# Mutating a nanobody against a phosphopantetheine-binding protein

The target, a phosphopantetheine-binding protein from the Terrabacteria group: MNIPANTDAVRAYERLLVGLARAAGRQEQDRVLIETPLRDLGFESVSLVALYGAVERALGMEWSETVPQEALRSIAAMAVYLAETEGMPS

The starting nanobody: QVQLVESGGGLVQAGGSLRLSCTASGRTSGNYLTAWFRQAPGKERDRVSAINYNGLITWYHDSVKGRFTISRDNAKNTVYLQMNSLKPEDTAVYYCAAKRGYNIFNPEPYDYWGQGTQVTVSS

Numbering runs sequentially along each chain, without an antibody scheme. All structures and outcomes here were computed, not measured.

The target site combined a largely hydrophobic helical surface (Ala9, Ala12, Tyr13, Leu16, Ala58, Leu59, Leu82) with loops at Gly60–Met61 and Thr85–Pro89. The nanobody's CDR1 and CDR2 loops met target residues 57–60, while CDR3 lay against Tyr13 and the Thr85 loop. The starting design was the first lead, and each variant was built on and compared with the current lead.

## N52T and N103L

The calculation strongly disfavored N52T (CDR2) with N103L (CDR3), and no reliable complex emerged. Binder Asn52 had only grazed the target, but Asn103 had hydrogen-bonded to target Tyr13 and the backbone of Leu82, Ala83 and Thr85. Leucine's side chain cannot form such bonds, a plausible cost.

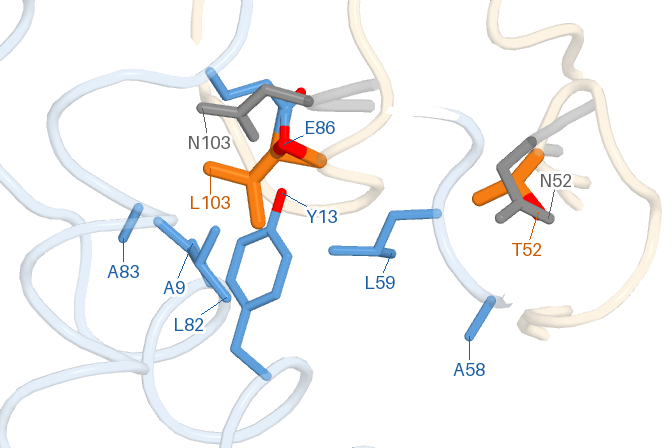
N52T and N103L near target Tyr13, Ala58 and Leu82, with old side chains gray, new ones orange and target residues blue. The close-ups each come from a single predicted structure, whose polar contacts are dashed; the description keeps to bonds found in a majority of the models.

## N52Q and N103S

N52Q with N103S was predicted to bind far more weakly, with no dependable pose. Serine is polar but may be too short to replace binder Asn103's bonds, though the longer glutamine at 52 could also be responsible.

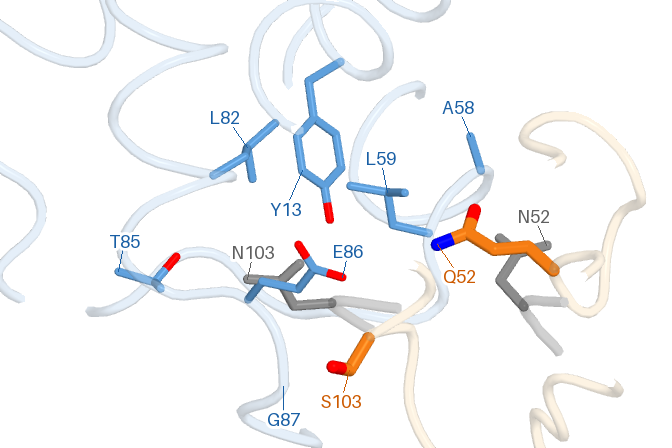
N52Q and N103S beside target Tyr13, Leu59 and Thr85.

## N52H and N54A

Pairing N52H with N54A in CDR2 was predicted to impair binding severely, leaving the placement uncertain. Alanine lacks the amide with which binder Asn54 could bond to target Ala58's backbone, and histidine added bulk nearby.

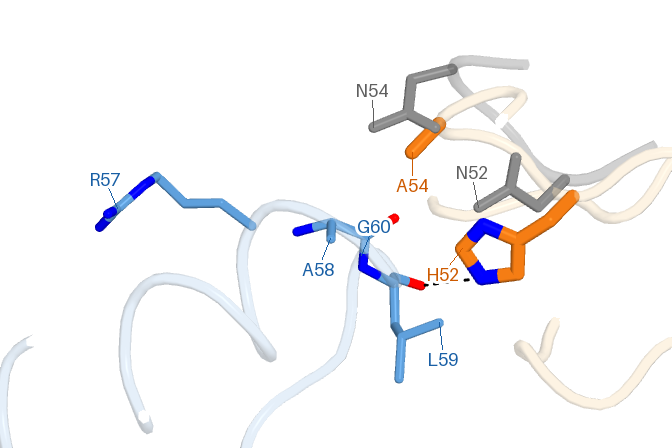
N52H and N54A alongside target Arg57, Ala58 and Leu59.

## L56V and F105I

L56V (CDR2) with F105I (CDR3) was heavily disfavored by the calculation and gave no credible pose. Binder Leu56 had rested on target Ala58, and Phe105 on Ala9, Ala12 and Tyr13. Both replacements were hydrophobic but smaller, so shape and reach may have mattered.

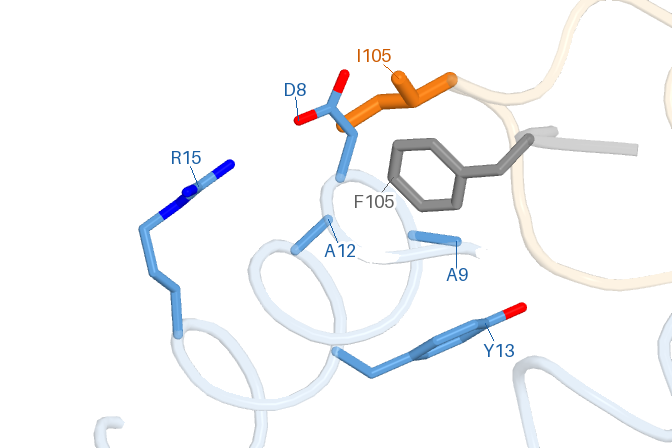
F105I near target Ala9, Ala12 and Tyr13.

## N52Y and F105E

Predicted binding fell sharply with N52Y and F105E, and the complex could not be modelled reliably. Glutamate would bring a charge to the nonpolar patch that binder Phe105 had covered, while tyrosine might crowd position 52.

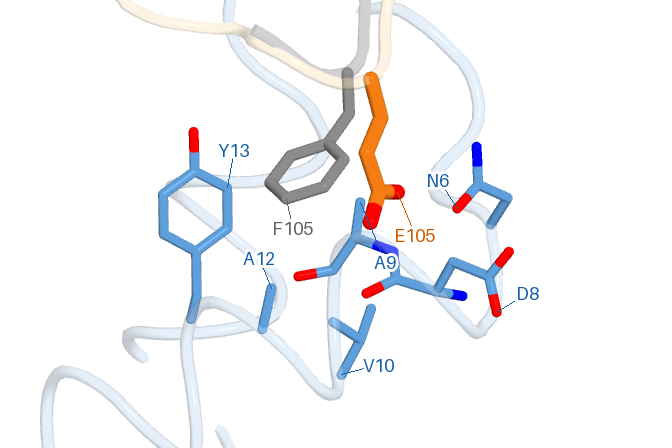
F105E laid onto the lead's pose, near target Ala9, Ala12 and Tyr13.

## L56R and Y102W

L56R (CDR2) with Y102W (CDR3) was predicted to improve binding and became the current lead. Like the tyrosine, binder Trp102 nestled among target Tyr13, Leu59, Met61, Leu82, Thr85 and Gly87. It gave up hydrogen bonds to Leu82 and Thr85 but formed a backbone-to-backbone bond with Gly87.

Binder Arg56 only brushed target Leu16, Leu20 and Ala58, and the bonds from binder Asn103 to Ala83 and from Asn106 to Glu86's side chain disappeared. The larger ring may have filled the hydrophobic hollow better, although neither mutation was tested alone.

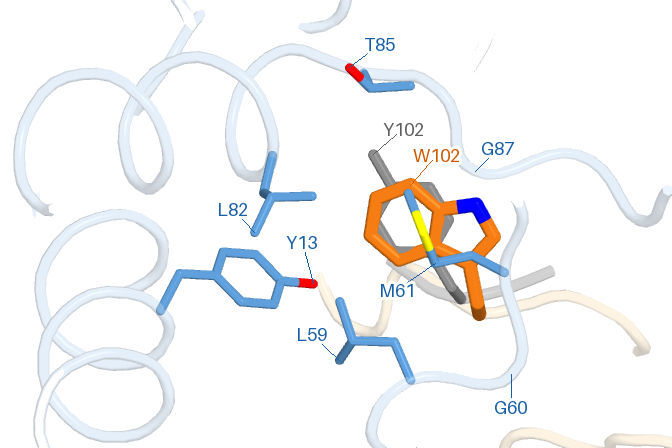
Y102W among target Tyr13, Leu59, Met61 and Leu82.

## I57L and N106S

The variant carrying I57L (CDR2) and N106S (CDR3) was predicted to bind more tightly, and both mutations were kept. Binder Ser106 retained asparagine's hydrogen bond to target Glu86's backbone and added one to its side chain, a natural partner for a hydroxyl.

Binder Leu57 kept isoleucine's contact with target Tyr13 but lost Leu16 and Leu59, while Arg56 settled against Leu16. Binder Glu108 now lay near target Glu86, a potentially repulsive pairing.

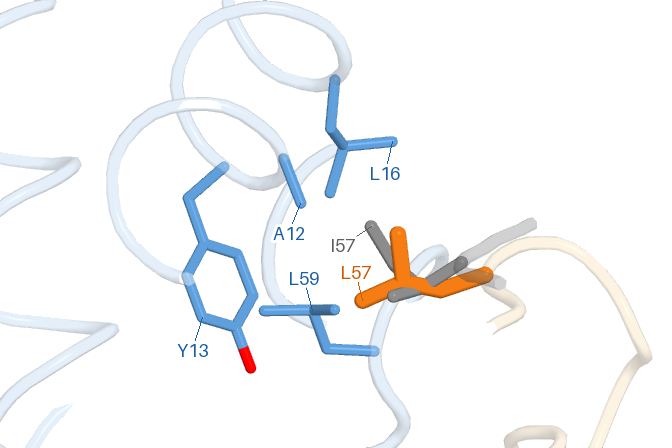
I57L beside target Tyr13, Leu16 and Leu59.

## Y53Q and G101S

Y53Q (CDR2) with G101S (CDR3) greatly weakened predicted binding and yielded no trustworthy pose. Binder Tyr53 had bonded to target Arg57's backbone and lain across Leu59 and Gly60, a fit glutamine might not reproduce. Binder Gly101 had only skimmed target Gly87 and Pro89, but its flexibility may have helped shape CDR3.

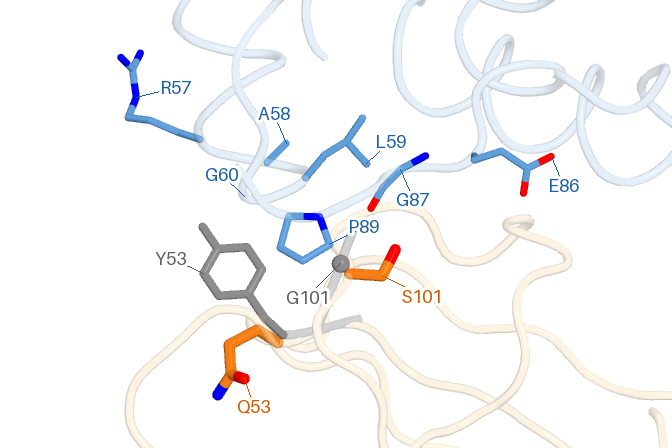
Y53Q and G101S laid onto the lead's pose, near target Leu59, Gly60 and Gly87.

## Y53S and R56Q

The calculation disfavored Y53S with R56Q, both in CDR2. Binder Ser53 made no lasting contact, forfeiting tyrosine's packing and hydrogen bond. Gln56 rested on target Ala58, whereas arginine had reached Leu16. Either shortening could explain the decline.

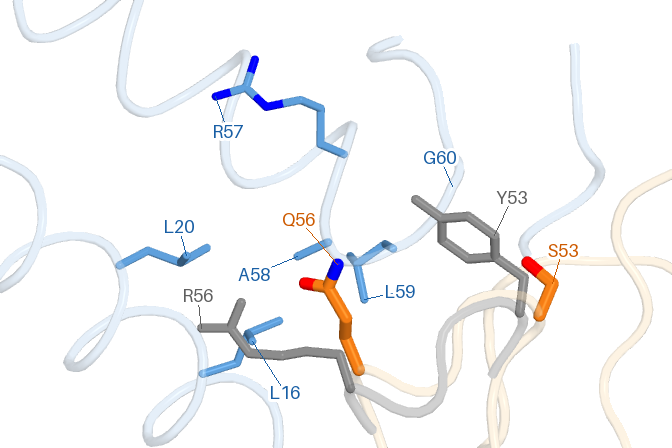
Y53S and R56Q near target Leu16, Ala58 and Leu59.

## N52F and S106N

N52F with the reversion S106N was predicted to bind much more weakly, and its pose was unresolved. In the current lead, binder Asn52 bonded to target Ala58's backbone, which a phenyl ring cannot do. The reversion also removed the hydroxyl facing target Glu86.

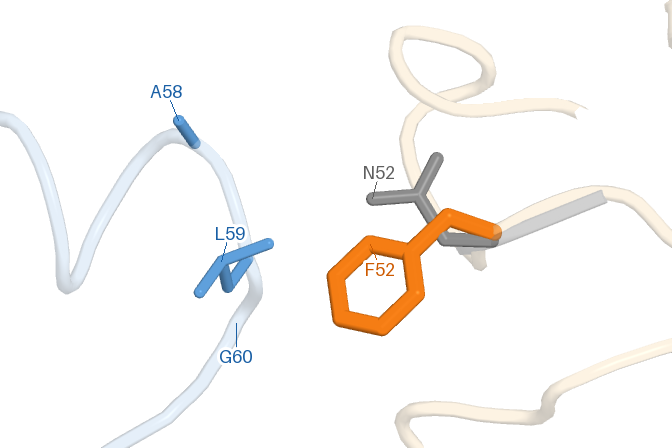
N52F laid onto the lead's pose, beside target Ala58, Leu59 and Gly60.

## N52F and F105V

Combining N52F with F105V also impaired predicted binding greatly, with no convincing complex. Besides the lost amide at 52, valine would cover less of target Asp8, Ala9, Ala12 and Tyr13 than binder Phe105 had.

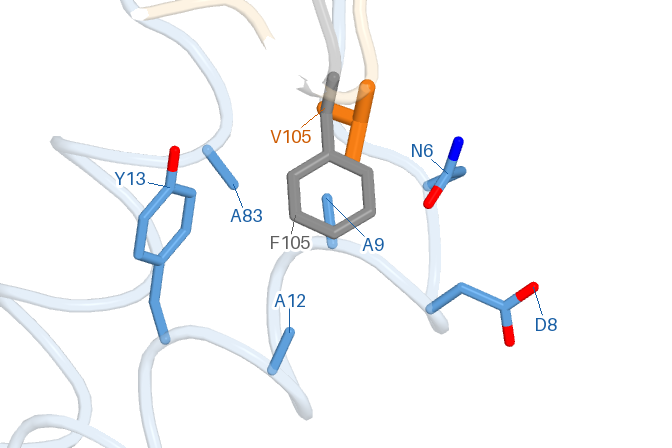
F105V laid onto the lead's pose, near target Asp8, Ala9, Ala12 and Tyr13.

## Y53F and S106P

Y53F with S106P left predicted binding essentially unchanged and was not adopted. Binder Phe53 still covered target Leu59 and Gly60 without the bond to Arg57, suggesting that the ring mattered more than the hydroxyl. Pro106 lost serine's bonds to target Glu86, and binder Asn52 lost its bond to Ala58. A new salt bridge between binder Lys65 and target Asp8 may have compensated.

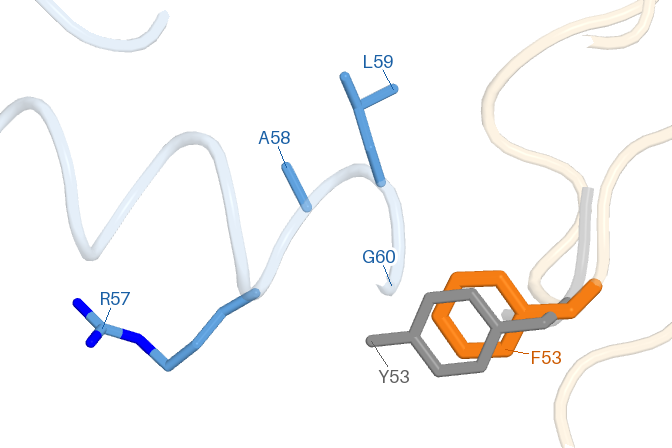
Y53F next to target Arg57, Leu59 and Gly60.

## N54A and S106N

The calculation strongly disfavored N54A with S106N. Binder Ala54 lost asparagine's bonds to the backbone of target Arg57 and Ala58, and neighboring Tyr53 lost both its bond and its packing. Asn106 still held target Glu86's backbone but no longer bonded to its side chain. Since earlier leads had tolerated Asn106, the loosening of CDR2 was the likelier cause.

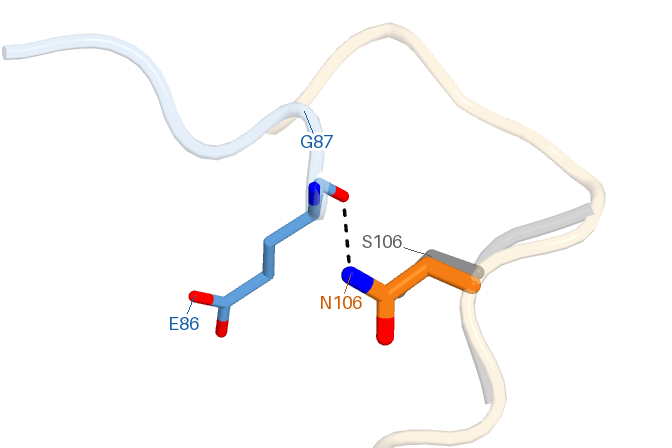
S106N beside target Glu86 and Gly87.

## N31Y and L57I

N31Y (CDR1) with L57I (CDR2) was predicted to impair binding markedly, and no firm pose resulted. Binder Asn31 had bonded to target Gly60's backbone, where a bulky tyrosine might fit poorly. Isoleucine at 57 had already packed against target Tyr13 in an earlier lead, making it the weaker suspect.

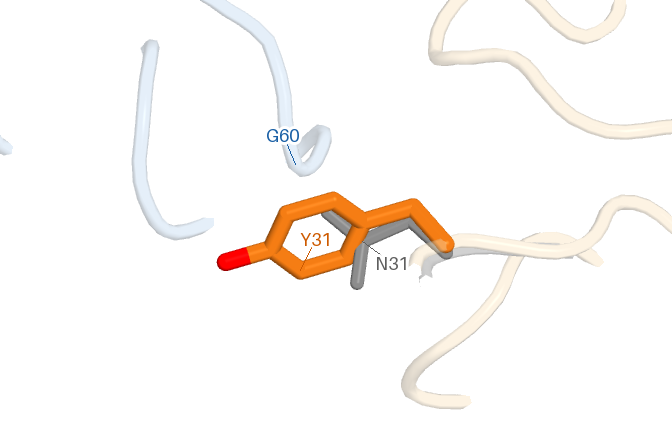
N31Y laid onto the lead's pose, near target Gly60.

## K99R and E108V

K99R with E108V, both in CDR3, was favored by the calculation and became the current lead. Binder Val108 packed against target Glu86 and Met88, replacing a glutamate that had faced a like charge. Arg99 lightly touched target residues 86–88, where lysine had made no consistent contact. Relief of repulsion plausibly helped, though the two mutations were not separated.

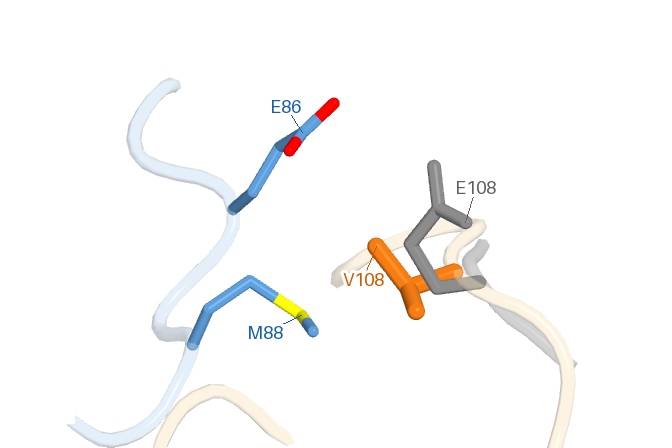
E108V beside target Glu86 and Met88.

## Y53F and G101A

Y53F with G101A was predicted to bind far more weakly and could not be placed reliably. Phe53 had been tolerated in another combination, so suspicion fell on replacing binder Gly101. Even a methyl group might strain the loop or crowd target Gly87 and Pro89.

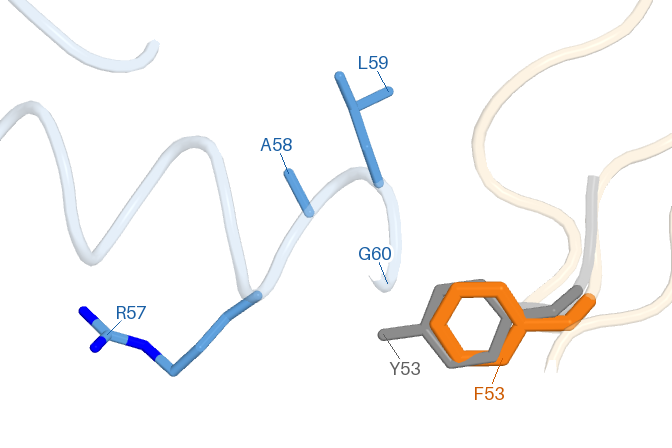
Y53F laid onto the lead's pose, near target Arg57, Leu59 and Gly60.

## The resulting design

The best design carried L56R, I57L, K99R, Y102W, N106S and E108V. It was predicted to bind far more tightly than the start, with a confidently modelled interface.

Its sequence: QVQLVESGGGLVQAGGSLRLSCTASGRTSGNYLTAWFRQAPGKERDRVSAINYNGRLTWYHDSVKGRFTISRDNAKNTVYLQMNSLKPEDTAVYYCAARRGWNIFSPVPYDYWGQGTQVTVSS

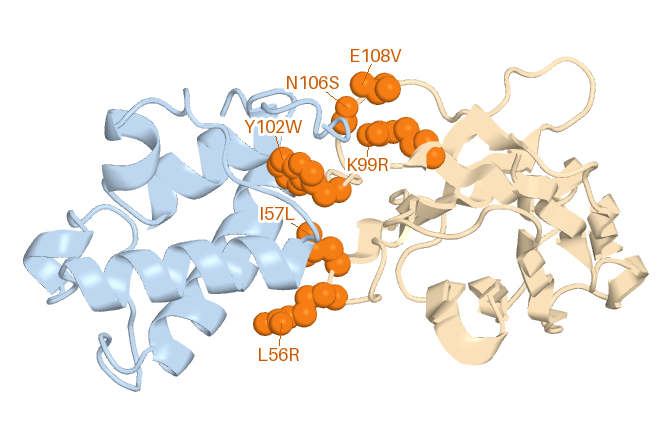
The final complex, with the target pale blue, the binder pale orange and the changed side chains as orange spheres.

## What this target wants from a binder

Because mutations came in pairs, these preferences are inferences. In CDR3, the predictions favor large aromatics: Trp102 in the hollow lined by target Tyr13, Leu59, Met61 and Leu82, and Phe105 over target Ala9, Ala12 and Tyr13. They favor Asn103 for bonding to Tyr13 and nearby backbone. Near target Glu86, the favored combination was a small hydroxyl at binder 106, an uncharged valine at 108 and arginine at 99.

Along target residues 57–60, the predictions favor binder asparagines at 31, 52 and 54, whose compact amides suit exposed backbone, and an aromatic ring at 53. Binder Arg56 and Leu57 added packing on target Leu16 and Tyr13.

The calculations argue against replacing those asparagines, shrinking or charging binder position 105, adding a side chain at Gly101, or placing an acid beside target Glu86. Light contact did not mean freedom to mutate: every variant that changed binder Asn52 or Gly101 was strongly disfavored.